Designing a minibinder against a ChrR-like cupin domain

How can a helical protein grip a surface made of loops? On this ChrR-like cupin domain-containing protein from Pseudomonadota, the site mixes proline and aromatic rings, which invite nonpolar packing, with backbone groups and charged side chains that are costly to bury without a partner. An 86-residue minibinder meets it with its second and third helices. All structures and outcomes here are computed, and none has been checked at the bench.

Target sequence: MLKASIFLSALFLAAQAASAAEVGSNVAPLSFGKDQTIVDIGKAVWGPLKVEGLPEGGEIAVLRGDLSKGDAEVLLRFPPGYVVPNHSHTSDEVYLWLSGAFTLVAHDGTRTAFNGPAYISFPGNAPPHGLECGASAPCVLYLKYSRPFDIQYFPEPPPKR

Starting binder: SREIRRAIREIERLLEQLRPILPEKDYDFLEKKFEKYKREFDEALSSSSSSSSSSSDDLEEILKKFENLAEYMEAWLEYYEEERRQ

Each candidate is built from the current lead, initially the starting binder, and compared with it. Residues mentioned with numbers up to 83 are the binder's; higher numbers are the target's.

1. What follows from Phe29→Gln + Asp57→Arg? The candidate comes out ahead in the prediction and becomes the current lead. On helix 2, Phe29 lies against the target's Tyr153, Phe154 and Pro155. Glutamine keeps the Pro155 contact and hydrogen-bonds to the Tyr153 backbone, which a phenyl ring cannot do. Position 57, on helix 3, has no lasting target contact with either residue. The new bond is a plausible cause, though this pair alone cannot establish it.

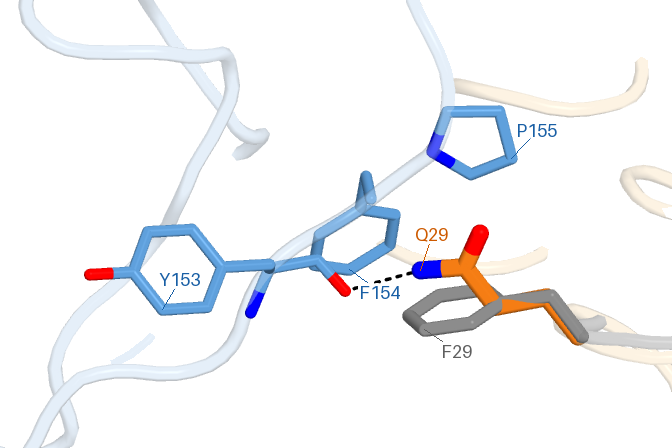
Phe29→Gln beside the target's Tyr153, Phe154 and Pro155, with the old side chain gray, the new one orange and target residues blue. Only one of the repeated predictions is pictured each time, with dashes for its possible hydrogen bonds; the text follows the consensus of the predictions, so the two can differ.

2. How does Lys33→Ile fare on helix 2? It comes out far ahead in the prediction and is carried forward. Lysine hydrogen-bonds to the target's Tyr153 backbone and rests on Phe154; isoleucine gives up the bond and packs against Gln152 and Phe154. The binder's Gln29 now also touches Phe154, and Lys36 replaces Tyr37 as the hydrogen-bond partner of Gln152. A branched hydrocarbon probably suits this aromatic neighborhood better than a flexible, charged chain.

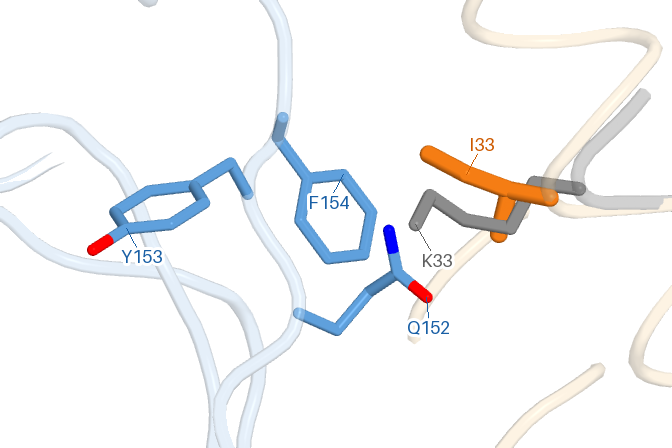
Lys33→Ile with the target's Gln152, Tyr153 and Phe154.

3. What does Trp76→Tyr do on helix 3? The prediction puts it behind, so tryptophan stays. Trp76 spans the target's Pro157, Pro158 and Pro159 and hydrogen-bonds to the Glu156 backbone. Tyrosine loses both that bond and Pro159. Aromatic faces pack well on proline rings, and the larger indole seems to cover this run better.

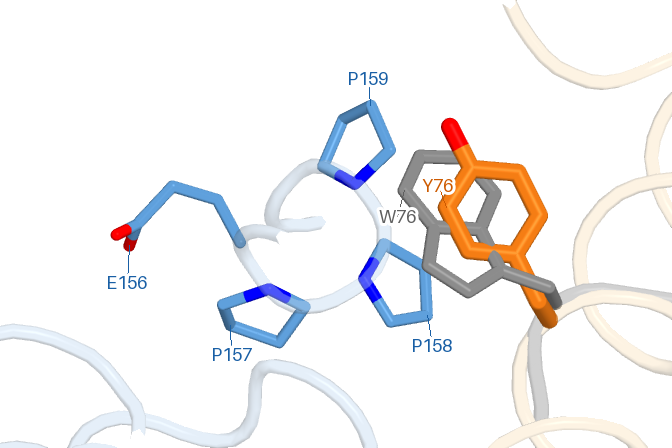
Trp76→Tyr with the target's Glu156 and Pro157 through Pro159.

4. Where does Ile33→Ala + Lys64→Gln land? Far behind in the prediction, and neither change is kept. Alanine still touches the target's Gln152 but no longer reaches Phe154, while position 64 on helix 3 lies against Asn125 either way. The binder's Gln29 loses its backbone bond, and Asn68 leaves Ala126 and Pro127. New contacts, including Leu69 with Phe154 and Lys65 with Thr90, do not compensate. Lost bulk at 33 is the likelier cause, although it is not isolated.

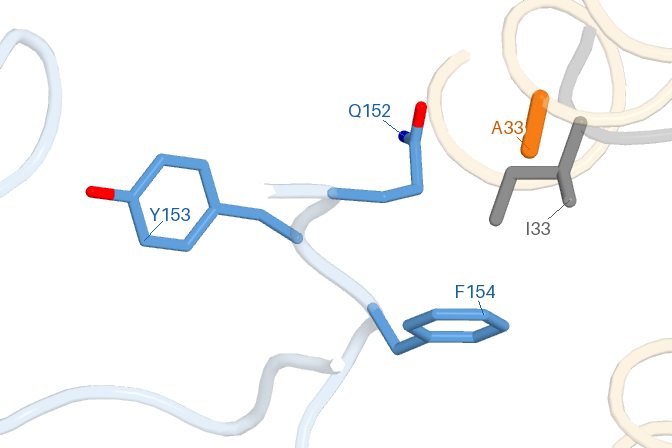
Ile33→Ala with the target's Gln152, Tyr153 and Phe154.

5. What about Glu61→Leu + Asn68→Tyr, both on helix 3? This pair comes out far behind in the prediction and is dropped. Glu61 forms a salt bridge with the target's Arg147, whereas leucine only grazes Arg147 and Asn125. Asn68 hydrogen-bonds to the Asn125 backbone and packs against Ala126 and Pro127. Tyrosine bonds to Ser88 instead and touches Asn125, Ala126 and Phe154. The added ring contacts apparently cannot repay the lost polar pairings.

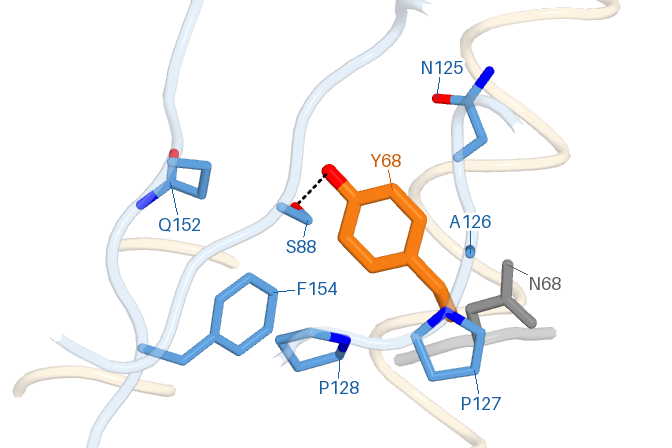
Asn68→Tyr among target residues including Ser88, Asn125, Ala126 and Phe154.

6. How does Arg57→Lys + Asn68→Asp compare? In the prediction it trails by a wide margin, leaving the current lead in place. Arg57 sits near the target's like-charged Arg147, and lysine makes no persistent contact, so little seems lost there. Asp68 retains only Pro127, losing Ala126 and the Asn125 backbone bond. Aspartate has asparagine's shape but lacks its hydrogen-bond donor and adds a charge, which may explain the result.

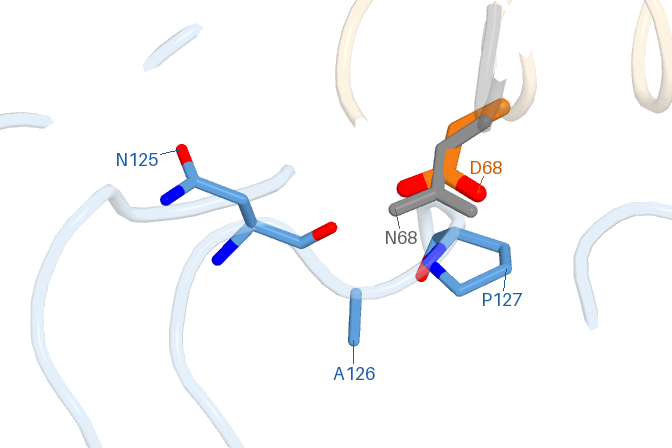
Asn68→Asp with the target's Asn125, Ala126 and Pro127.

7. What happens with Ile33→Ser + Glu61→Lys? The candidate falls far behind in the prediction and is discarded. No reliable bound arrangement emerges, so its contacts cannot be read. Serine is small and polar where isoleucine covers the target's Phe154, and lysine brings positive charge where glutamate pairs with Arg147. Either could be responsible.

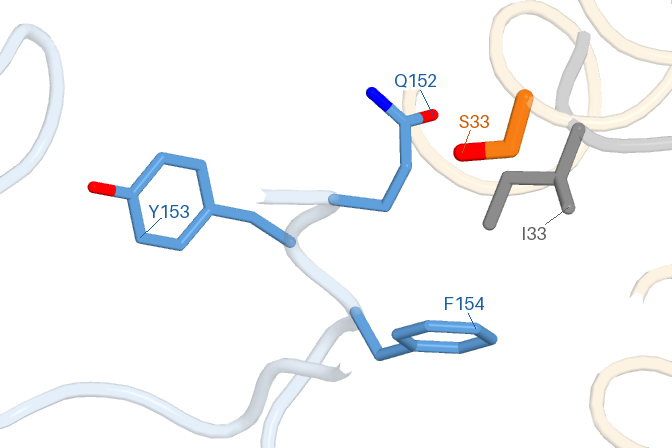
Ile33→Ser with the target's Gln152, Tyr153 and Phe154.

8. What is the effect of Asn68→Tyr + Ala75→Ser? It comes out behind in the prediction, and both changes are set aside. This time tyrosine lies against the target's Asn125, Ala126 and Pro127, again without the backbone bond. Farther along helix 3, Ser75 keeps alanine's contact with Asp108 and adds Pro158. Every replacement of Asn68 loses the same bond and trails, which suggests that it matters, though each comes with a second change.

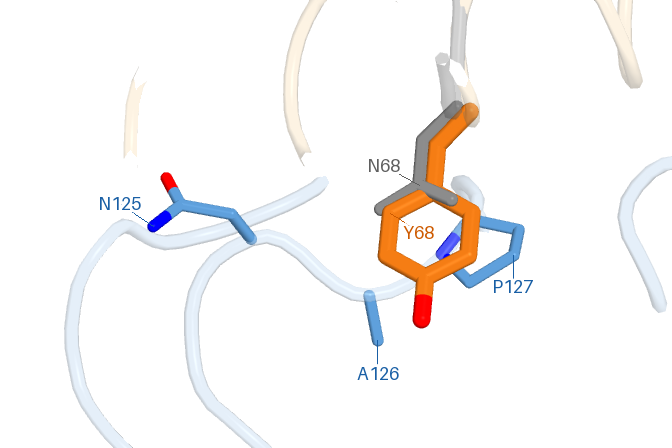
Asn68→Tyr with the target's Asn125, Ala126 and Pro127.

9. How does Gln29→Phe do on its own? The reversal ends up behind in the prediction, so glutamine remains. Phenylalanine packs against the target's Tyr153, Phe154 and Pro155 but cannot bond to the Tyr153 backbone. This single change shows that glutamine is favored in the current lead, probably because it both packs and supplies that bond.

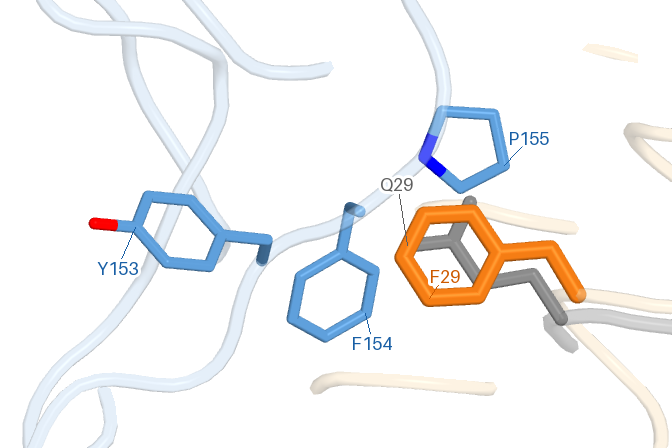
Gln29→Phe with the target's Tyr153, Phe154 and Pro155.

10. Does Phe66→Leu on helix 3 make a difference? It comes out about level in the prediction and is not adopted. Neither side chain keeps contact with the target, so exchanging one hydrophobic residue for another here appears to matter little.

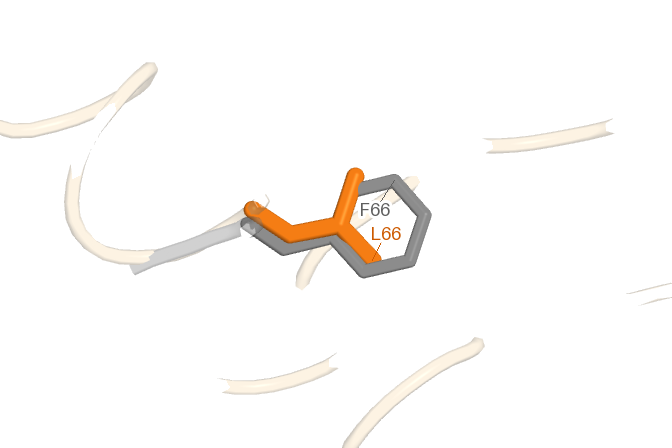
Phe66→Leu, with no target residue near enough to draw.

11. How does Trp76→Phe turn out? The prediction places it far behind, and tryptophan is retained. Phenylalanine touches the target's Pro155 and Pro158, giving up Pro157, Pro159 and the Glu156 backbone bond. The binder's Tyr72 also loses its bond to that backbone. New hydrogen bonds, from Tyr72 to Asn86 and Glu71 to His107, do not make up the difference. As with tyrosine, a smaller ring seems to cover the prolines less well.

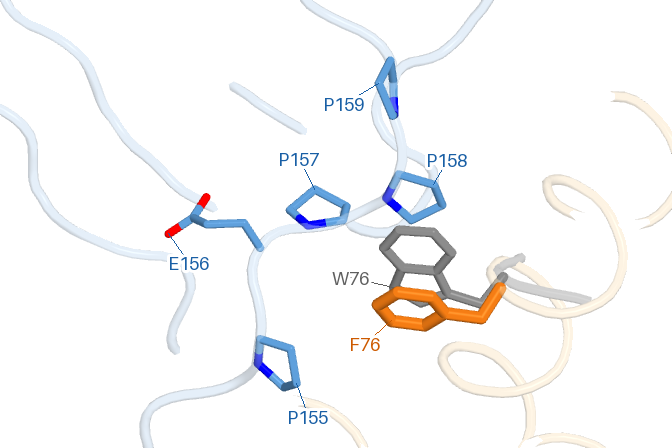
Trp76→Phe along the target's Pro155 through Pro159.

12. What comes of Lys36→Arg + Glu71→Trp? The pair comes out behind in the prediction and goes no further. On helix 2, arginine preserves lysine's hydrogen bond to the target's Gln152. On helix 3, tryptophan keeps glutamate's His107 contact and adds Pro127, while the binder's Asn68 slips off Ala126. These contacts do not clearly explain the setback.

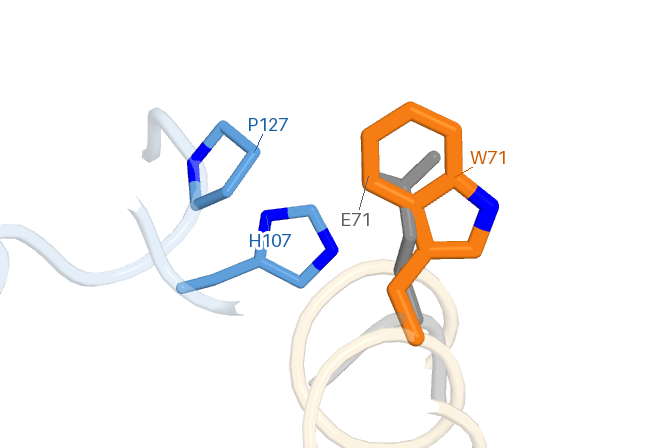
Glu71→Trp with the target's His107 and Pro127.

13. Where does Glu71→Leu + Tyr72→Met stand? Ahead in the prediction, making it the current lead. Leu71 packs against the target's His107 and Pro127, and Asn68 again leaves Ala126. Met72 keeps tyrosine's contacts with His107, Pro128 and Phe154 but gives up Pro155 and the bonds to the Pro155 and Glu156 backbone. Moderately sized nonpolar chains may fit these rings well enough to offset the lost bonds. Neither change can be credited separately.

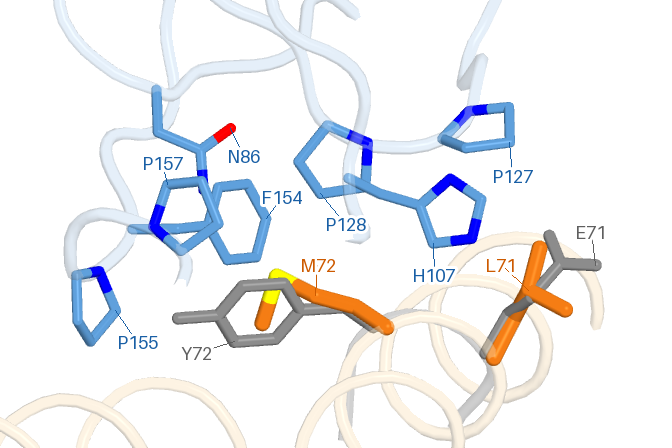
Glu71→Leu + Tyr72→Met among target residues including His107, Pro127, Pro128 and Phe154.

14. What results from Met72→Trp + Tyr79→Phe? It comes out behind in the prediction, so the current lead holds. Trp72 keeps the target's Pro128, touches Pro155 and Glu156, and bonds to the Pro155 backbone, but leaves His107 and Phe154. The binder's Leu71 also loses His107. Late in helix 3, Phe79 matches tyrosine's contacts with Pro158, Pro159 and Arg161. Disrupted packing around 72 is therefore the more plausible cause.

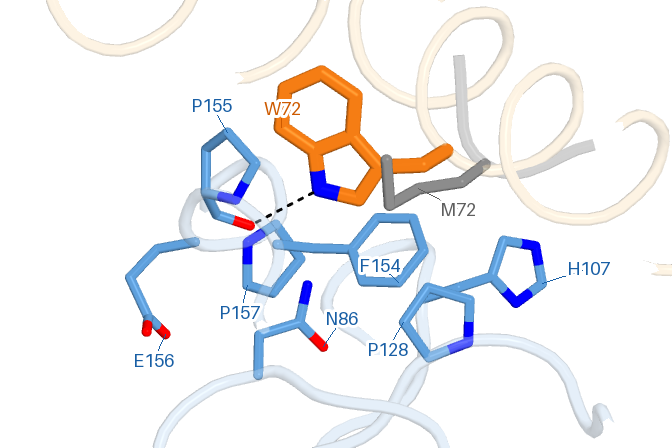
Met72→Trp among target residues including His107, Pro128, Phe154 and Pro155.

15. How does Glu61→Asp + Ala75→Thr measure up? The prediction has it roughly even, and the current lead stays. Aspartate preserves the salt bridge to the target's Arg147 and a hydrogen bond to Asn125. Threonine keeps Asp108 and adds Pro158. The binder's Tyr37 reaches Gln152 and Met72 reaches Pro157, but Gln29 loses its backbone bond. Gains and losses may simply cancel.

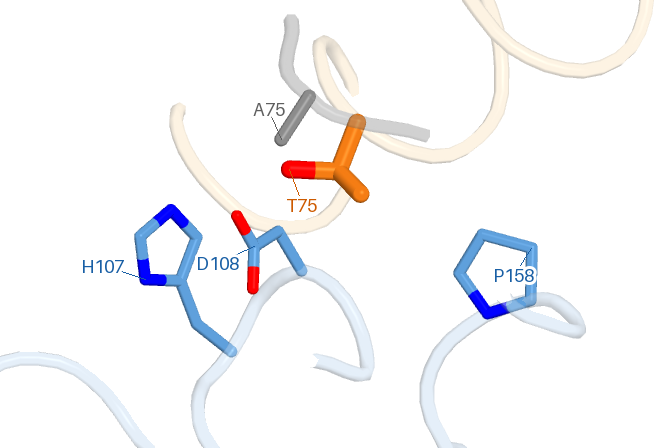
Ala75→Thr with the target's His107, Asp108 and Pro158.

The best design overall is candidate 13, carrying Phe29→Gln + Lys33→Ile + Asp57→Arg + Glu71→Leu + Tyr72→Met. It comes out far ahead of the starting binder in the prediction, with a confidently modelled interface.

Final binder: SREIRRAIREIERLLEQLRPILPEKDYDQLEKIFEKYKREFDEALSSSSSSSSSSSRDLEEILKKFENLALMMEAWLEYYEEERRQ

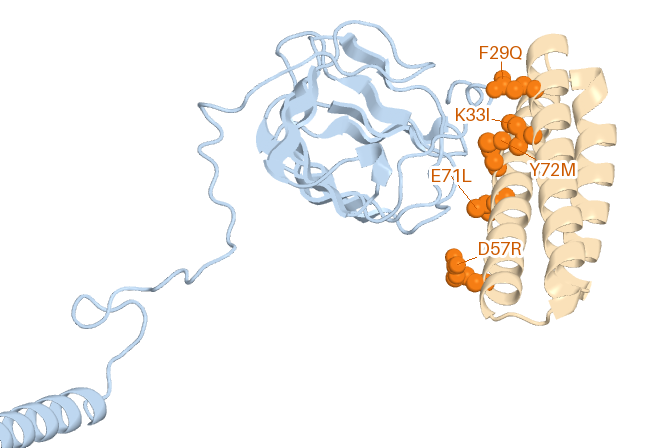
The final complex, with the target pale blue, the binder pale orange and side chains that differ from the start as orange spheres.

What does this target want from a binder? On helix 2, the predictions favor glutamine at 29, bonding to the target's Tyr153 backbone, and a branched hydrophobic residue at 33 against Gln152 and Phe154. On helix 3, they favor an acid at 61 facing Arg147, asparagine at 68 for the Asn125 backbone, and leucine and methionine together at 71 and 72 against His107, Pro127, Pro128 and Phe154. Tryptophan is preferred at 76 over the prolines, although its Glu156 bond is absent from the final model. The binder's Tyr79 on Pro158 and Pro159 and Glu83 paired with Arg161 extend the interface, though neither is varied alone.

The predictions argue against phenylalanine at 29 and smaller rings at 76. Less certainly, because the changes come in pairs, they also disfavor small residues at 33, losing the acid at 61, tyrosine or aspartate at 68, and tryptophan at 71 or 72.